# Antibody variants against a DUF2283 domain-containing protein

The surface this antibody Fv covers on its target, a DUF2283 domain-containing protein from Bacillota, consists mostly of strands and adjoining loops. Leucine and tyrosine side chains lie among charged ones, beside an acidic loop. All structures and binding effects described here are computed, not measured.

Target: MKFRYDPDADALYIRFNESSICETEEISQGVLLDIDEEGKLVGLEILNASKKLGKPPLTVEVELSKAATI

Starting antibody: VH: QVQLVQSGAEVKKPGSSVKVSCKASGGFEYTDAFHWVRQAPGQGLEWMGIILVHNGRAYYNQRFKGRVTITADESTSTAYMELSSLRSEDTAVYYCARAHIVRMAYGPLDVWGQGTLVTVSS VL: DIVMTQTPLSLSVTPGQPASISCRSSQSLLDSFGFTLLHWYLQKPGQSPQLLIYEASNRASGVPDRFSGSGSGTDFTLKISRVEAEDVGVYYCMQSFQFLLTFGQGTKLEIK

Computed backbone of the complex, before any changes:
């Protein structure tokens, strides 16, 4: 998973895998999905990212949650 | 089916300014960027600058040394390029061209206007 | 600045024969995500430029499959498998890798 922020465009791109992109779909203003021919997510594009996500520096934390047991 | 329609040809004197308009018939999209590219008679293509619709920021070819101003009016879906302190070597066809800002790329230029001839002569 | 160099600068082709145009950049156009930011345009006589190939090898909508693009890093090729009369014009490569977007000098294609 690779992230790039372009401060000139105020754009964030996240690439989840190396699959070829077949289609790009804007799902809300300035939020776009890059998808492969099977409809699987390849990338996420966010314009006006500082207003949507807050200003840099951006931090990513990944927490593995535990399933609840009966 | 977006079309870019530019303002008409202009004849200008040296030292004056010209402002060329470029109307997007289908309106602006949030992902749109508009480039300005010129072509002197018998010459190739020269990039002048770009404006991004979503944040209103413009970036310029420094060869013009601040003589170029690029703006956009979202209410009329029209981009503008103004070139000041005109010289005879500024005689050219001026094109606007659209790109979508996708994957942080500033091209390709997928739709072009018809061009506007600006002639600078005494 | 990224300098784009096209060869040849002009080309005369018999109809039905192949044509090949080369474009070389002064630095790699491959970005860190693996996208190659090199595009090809055709300017037919008296017309605005039109997009032919984007990202080195993808045909734009409505472009015939006799046009193909290839290349790596700094060396790119546009090929026409069988030249037709409607293919006459000037072909430009362009990089969108970084600001100061730059074009090649153009290659004029004529029918002989």
């Amino acid at each position: 998973m690779k992230f790039r922020y372009d401060p000139d465009a105020d754009a964030l791109y996240i690439r989840f895998n190396e699959s070829s992109i077949c289609e790009t779909e804007e799902i809300s203003q300035g939020v776009l999905l890059d998808i492969d021919e099977e409809g699987k997510l390849v990338g996420l594009e966010i314009l006006n990212a500082s207003k949507k996500l807050g200003k840099p520096p951006l931090t990513v934390e990944v927490e593995l949650s535990k399933a609840a047991t009966i | 089916q977006v079309q870019l329609v530019q303002s008409g040809a202009e004849v200008k004197k040296p030292g004056s300014s010209v402002k060329v308009s470029c109307k997007a018939s289908g309106g602006f999209e949030y992902t749109d960027a508009f480039h300005w590219v010129r072509q002197a008679p018998g010459q190739g293509l020269e990039w002048m600058g770009i404006i991004l619709v979503h944040n209103g920021r413009a970036y310029y070819n420094q060869r013009f040394k601040g003589r170029v101003t690029i703006t956009a009016d979202e209410s009329t879906s029209t981009a503008y390029m103004e070139l000041s302190s005109l010289r005879s070597e500024d005689t050219a066809v001026y094109y606007c061209a659209r790109a979508h800002i996708v994957r942080m790329a500033y091209g390709p230029l997928d739709v072009w206007g018809q061009g506007t001839l600006v002639t600078v002569s005494s | 600045d990224i300098v784009m160099t096209q060869t040849p600068l002009s080309l005369s082709v018999t109809p039905g024969q192949p044509a090949s145009i080369s474009c070389r950049s002064s630095q790699s156009l491959l970005d860190s995500f693996g996208f190659t930011l090199l595009h090809w345009y055709l300017q037919k006589p008296g017309q605005s430029p039109q997009l032919l190939i984007y990202e080195a090898s993808n045909r734009a909508s409505g472009v015939p499959d006799r046009f193909s693009g290839s290349g790596s890093g700094t060396d790119f090729t546009l090929k026409i498998s069988r030249v037709e009369a409607e293919d006459v014009g000037v072909y430009y490569c362009m990089q969108s890798f970084q600001f100061l977007l730059t074009f090649g000098q153009g290659t004029k294609l004529e029918i002989k």

Numbering runs sequentially along each chain. Antibody residues are marked heavy-chain or light-chain, and each mutant is compared with the parent sequence, the best design up to that point.

## Light-chain Phe33Tyr

If light-chain Phe33Tyr is introduced, binding is predicted to weaken. The phenylalanine, in CDR-L1, lies against target Lys2, Phe3, Arg4, Tyr13 and Arg15. An added hydroxyl may fit poorly there, but the mutant cannot be placed reliably enough to tell.

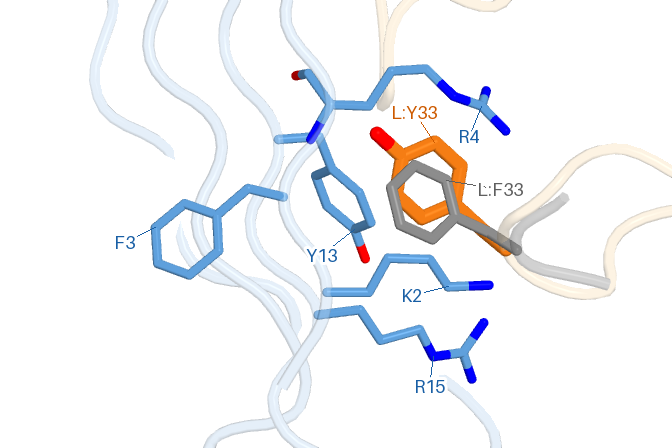
Light-chain Phe33Tyr laid onto the parent's pose, with the old side chain gray, the new one orange, and target Lys2, Phe3, Arg4, Tyr13 and Arg15 blue. Throughout, dashed lines are the polar contacts of just the one model drawn; a bond that most other predictions lack is treated as absent in the text.

## Heavy-chain Tyr59Phe/Tyr106Leu

Computed against the parent sequence, heavy-chain Tyr59Phe/Tyr106Leu is negative for binding. Position 59, in CDR-H2, still touches target Asp8 but loses its hydrogen bond to that residue's backbone. Position 106, in CDR-H3, loses its hydrogen bond to target Asp6, and heavy-chain Arg103 parts from target Asp34. Either missing hydroxyl could contribute.

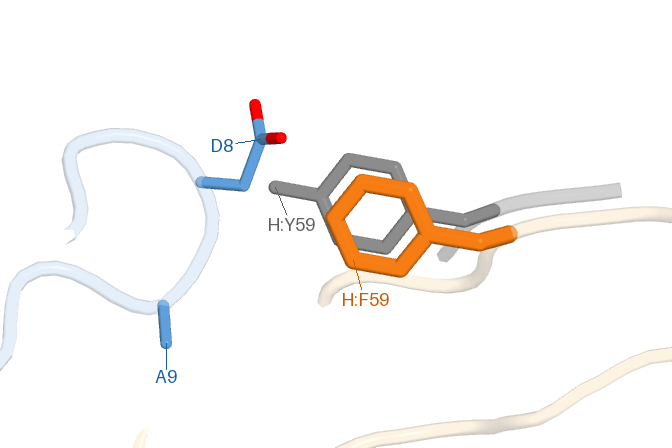
Heavy-chain Tyr59Phe beside target Asp8 and Ala9.

## Heavy-chain Tyr30Pro/Arg103Gly

For heavy-chain Tyr30Pro/Arg103Gly, the predicted direction of binding is downward. The CDR-H1 tyrosine covers target Gln29, Gly30 and Leu47. The CDR-H3 arginine lies against target Tyr13 and Ile21, hydrogen-bonds to Thr24 and forms a salt bridge with Asp34. The mutant's pose is uncertain, and either lost side chains or altered loop flexibility could be responsible.

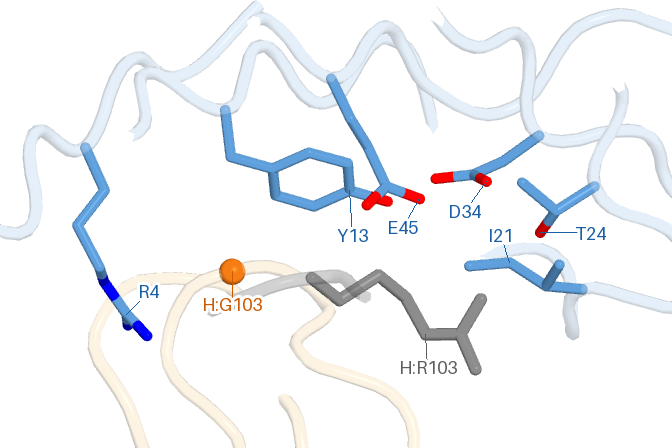
Heavy-chain Arg103Gly with target Tyr13, Ile21, Thr24, Asp34 and Glu45.

## Heavy-chain Tyr30Leu

Per the model, heavy-chain Tyr30Leu probably lowers affinity. No dependable structure emerges, but leucine presumably cannot cover target Gln29, Gly30 and Leu47 as a flat ring does.

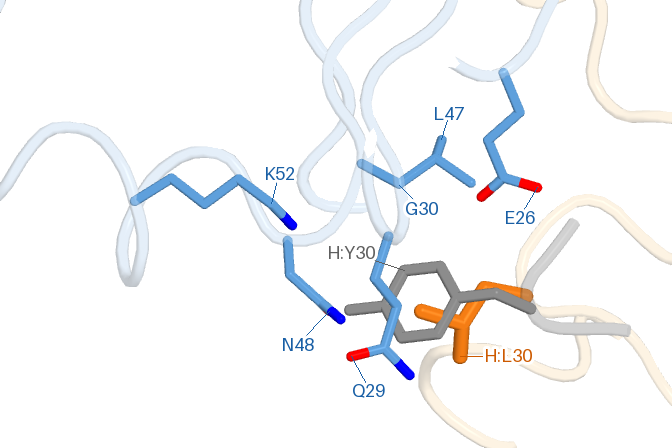
Heavy-chain Tyr30Leu near target Gln29, Gly30 and Leu47.

## Heavy-chain Tyr30Leu/light-chain Phe99Asn

With heavy-chain Tyr30Leu/light-chain Phe99Asn introduced, binding is expected to weaken sharply. The CDR-L3 phenylalanine only grazes target Asp8, yet the drop exceeds that for heavy-chain Tyr30Leu alone. Its bulk may support neighbouring loops, although the mutant's uncertain placement leaves this open.

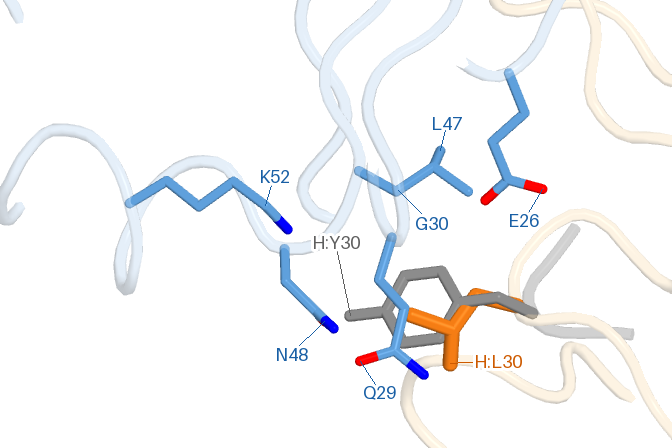
The pair's heavy-chain Tyr30Leu replacement, with target Gln29, Gly30, Leu47 and Asn48.

## Heavy-chain Tyr59His/Val102Lys

Relative to the parent sequence, computed binding is flat for heavy-chain Tyr59His/Val102Lys. Histidine stays against target Asp8 without the backbone hydrogen bond, while lysine rests on target Thr24, which valine only brushed. A loss and a gain may cancel, and neither replacement is kept.

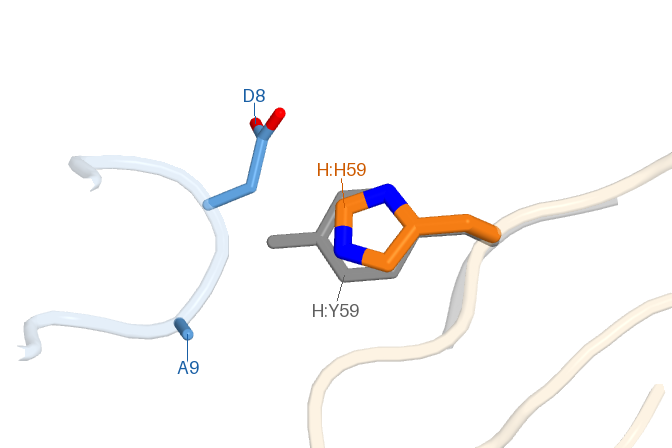
Heavy-chain Tyr59His beside target Asp8 and Ala9.

## Heavy-chain Tyr106Phe

Heavy-chain Tyr106Phe moves predicted binding downward. It removes only the hydroxyl that hydrogen-bonds to target Asp6. Although the mutant has no trustworthy pose, this suggests that the acidic patch favors a donor here.

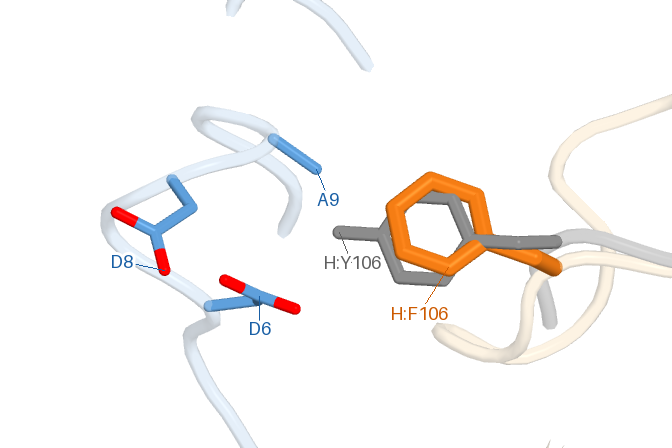
Heavy-chain Tyr106Phe with target Asp6, Asp8 and Ala9.

## Light-chain Phe33Arg

According to the model, light-chain Phe33Arg probably reduces affinity. Its pose is unresolved, but a positive charge beside target Lys2, Arg4 and Arg15 is plausibly repelled. Together with the tyrosine result, this points to a preference for a nonpolar ring.

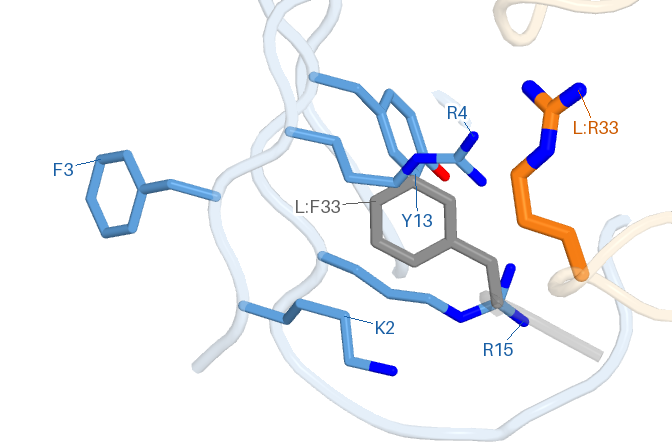
Light-chain Phe33Arg among target Lys2, Arg4, Tyr13 and Arg15.

## Heavy-chain Thr31Ile/Arg103Met

If heavy-chain Thr31Ile/Arg103Met is introduced, predicted binding weakens. The threonine sits against target Leu32 and Leu47, where isoleucine adds bulk. Methionine cannot reproduce the arginine's polar contacts with target Thr24 and Asp34. The mutant is not confidently placed, and the two effects cannot be separated.

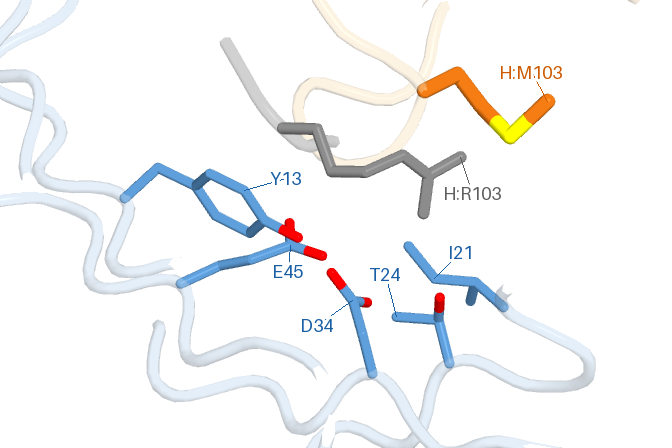
Heavy-chain Arg103Met laid onto the parent's pose, with target Tyr13, Ile21, Thr24, Asp34 and Glu45.

## Heavy-chain Tyr30Leu/Thr31Leu

Against the parent sequence, the computed effect of heavy-chain Tyr30Leu/Thr31Leu is negative. Both original residues touch target Leu47, and the new contacts are uncertain. A second leucine does not rescue the first, so shape probably matters beyond hydrophobicity.

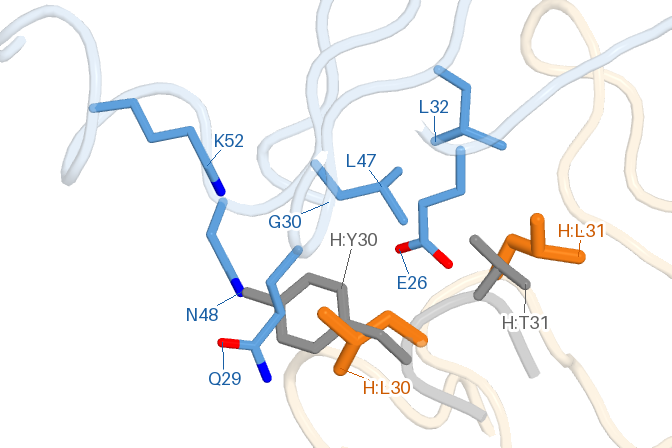
Heavy-chain Tyr30Leu/Thr31Leu near target Gln29, Gly30, Leu32 and Leu47.

## Heavy-chain Met104Ala

For heavy-chain Met104Ala, the predicted direction of binding is upward. Methionine lies across target Arg4, Tyr5, Asp6 and Tyr13, whereas alanine tucks against Ala11 and Leu12. Heavy-chain Ile101 now reaches target Leu47, and heavy-chain Tyr30 meets target Asn48. Heavy-chain Arg103 gains a backbone hydrogen bond to target Arg4 while giving up Ile21 and the Asp34 salt bridge.

The smaller side chain seems to let CDR-H3 settle better against the strands. This mutant replaces the starting antibody as the parent sequence.

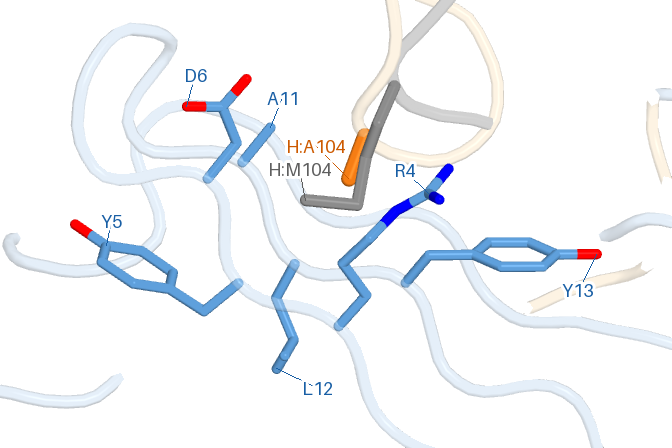
Heavy-chain Met104Ala with target Arg4, Tyr5, Asp6, Ala11, Leu12 and Tyr13.

## Heavy-chain Asn55Ser/Tyr106Thr

Per the model, heavy-chain Asn55Ser/Tyr106Thr probably lowers affinity greatly. The asparagine only skims target Asp8, Ala9 and Asp10, while the tyrosine in this parent rests on Ala9. Threonine may be too short to do the same, but no reliable pose emerges and the serine could contribute.

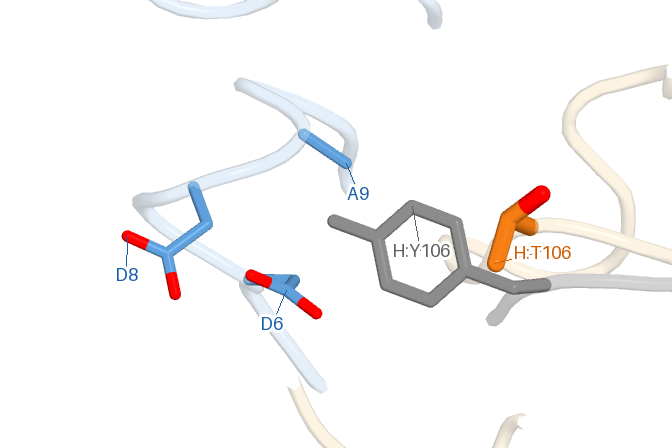
Heavy-chain Tyr106Thr with target Asp6, Asp8 and Ala9.

## Heavy-chain Ala104Trp/light-chain Phe33Ser

Introducing heavy-chain Ala104Trp/light-chain Phe33Ser is predicted to weaken binding severely. Tryptophan probably crowds target Ala11 and Leu12, while serine removes the ring lying against target Lys2, Arg4, Tyr13 and Arg15. The complex is too uncertain to confirm either explanation.

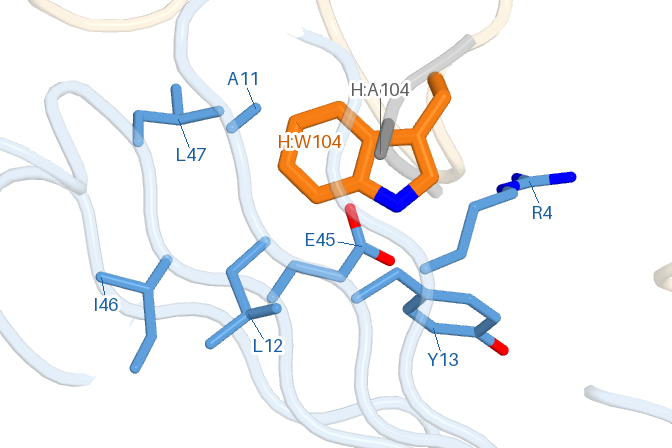
Heavy-chain Ala104Trp among target Arg4, Ala11, Leu12 and Tyr13.

## Heavy-chain Leu52Phe/Tyr59Thr

Computed against the parent sequence, heavy-chain Leu52Phe/Tyr59Thr is positive for binding. Phenylalanine covers target Asp8 as well as the Ala9 that leucine touched. Threonine hydrogen-bonds to the Asp8 side chain, where tyrosine bonded to its backbone. Heavy-chain Tyr106 shifts from target Ala9 to Asp6, and heavy-chain Tyr30 loses hold of target Asn48.

The two CDR-H2 replacements may complement each other around the acidic loop, one growing as the other shrinks. Both are carried forward.

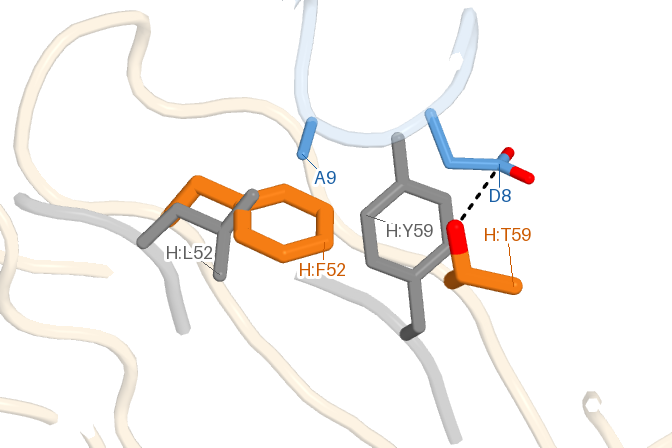
Heavy-chain Leu52Phe/Tyr59Thr beside target Asp8 and Ala9.

## Light-chain Phe35Tyr/Phe99Ile

Light-chain Phe35Tyr/Phe99Ile moves predicted binding upward. Tyrosine hydrogen-bonds to target Arg15, which phenylalanine simply leaned on, and isoleucine preserves the contact with target Asp8. Heavy-chain Tyr30 gains a hydrogen bond to target Lys52, and heavy-chain Tyr106 regains target Ala9. The Arg15 bond is a plausible contributor, though neither replacement is tested alone. Both join the parent sequence.

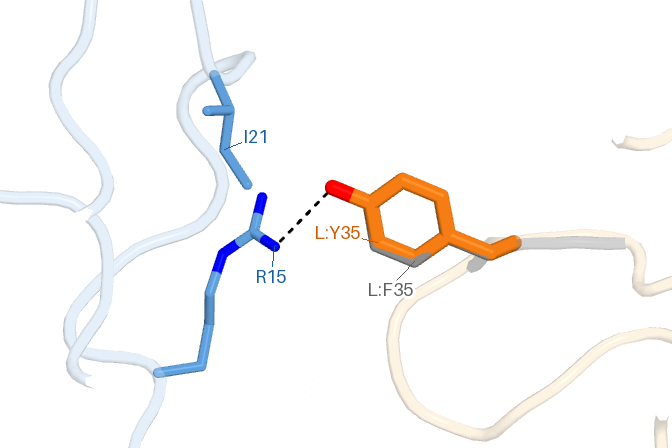
Light-chain Phe35Tyr with target Arg15 and Ile21.

## Light-chain Ser32Asp/Leu101Phe

In the model, light-chain Ser32Asp/Leu101Phe probably leaves affinity about the same. Position 32 keeps its backbone hydrogen bond to target Lys2, and neither residue at 101 makes lasting contact with the target. The added negative charge finds no salt bridge, and the parent sequence stands.

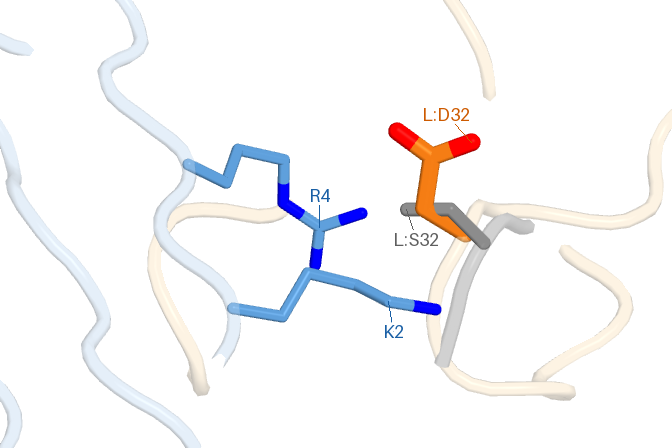
Light-chain Ser32Asp near target Lys2 and Arg4.

## Heavy-chain Ala104Ile/Ala105Gln

If heavy-chain Ala104Ile/Ala105Gln is introduced, binding is expected to weaken greatly. Isoleucine adds contacts with target Tyr5 and Asp6, while glutamine finds no stable partner. Heavy-chain Arg103 returns to target Ile21 and Asp34 but loses its backbone hydrogen bond to Arg4, and heavy-chain Tyr106 leaves target Ala9.

This resembles the arrangement with methionine, suggesting that bulk at 104 unseats CDR-H3 despite the extra contacts. The glutamine may share responsibility, and neither replacement is kept.

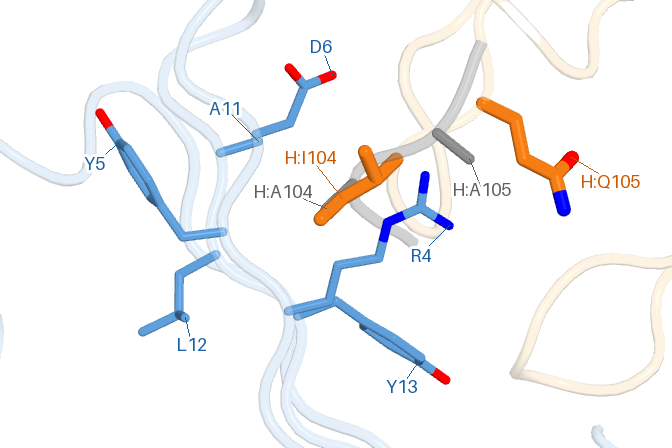
Heavy-chain Ala104Ile/Ala105Gln with target Arg4, Tyr5, Asp6, Ala11, Leu12 and Tyr13.

## Heavy-chain Leu52Phe/Tyr59Thr/Met104Ala with light-chain Phe35Tyr/Phe99Ile

This combination is the best of the series and is predicted to bind far better than the starting antibody, with moderate confidence in the modelled interface.

Final antibody: VH: QVQLVQSGAEVKKPGSSVKVSCKASGGFEYTDAFHWVRQAPGQGLEWMGIIFVHNGRATYNQRFKGRVTITADESTSTAYMELSSLRSEDTAVYYCARAHIVRAAYGPLDVWGQGTLVTVSS VL: DIVMTQTPLSLSVTPGQPASISCRSSQSLLDSFGYTLLHWYLQKPGQSPQLLIYEASNRASGVPDRFSGSGSGTDFTLKISRVEAEDVGVYYCMQSFQILLTFGQGTKLEIK

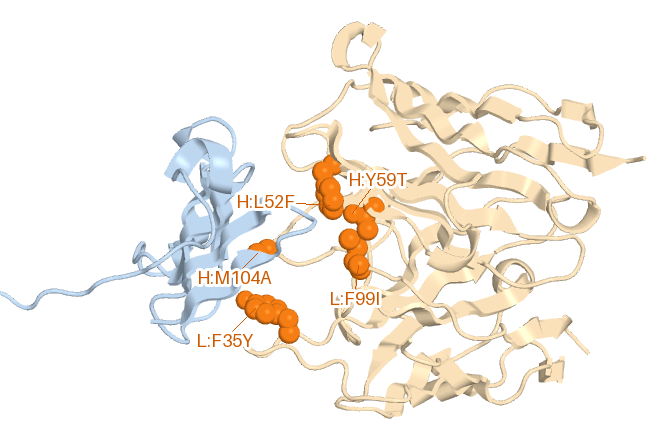
The final complex, with the target pale blue, the antibody pale orange and the side chains that differ from the start as orange spheres.

At the centre of the interface, the predictions favor a small residue at heavy-chain 104, where alanine fits against target Arg4, Ala11, Leu12 and Tyr13. Beside it, heavy-chain Arg103 lies on target Tyr13 and makes backbone hydrogen bonds to Arg4 and Glu45. Its Asp34 salt bridge appears dispensable.

Around that centre, they favor aromatic side chains: heavy-chain Tyr30 over target Gln29, Gly30 and Leu47, heavy-chain Tyr106 donating a hydrogen bond to target Asp6, and light-chain Phe33 against the basic patch, where light-chain Asp31 pairs with target Arg4. Heavy-chain Phe52 with Thr59 suits the acidic loop, and light-chain Tyr35 with Ile99 suits target Arg15 and Asp8, each supported only as a pair.

The predictions disfavor bulk at heavy-chain 104, leucine at heavy-chain 30, loss of the phenolic hydroxyl at heavy-chain 106, and a hydroxyl or positive charge at light-chain 33.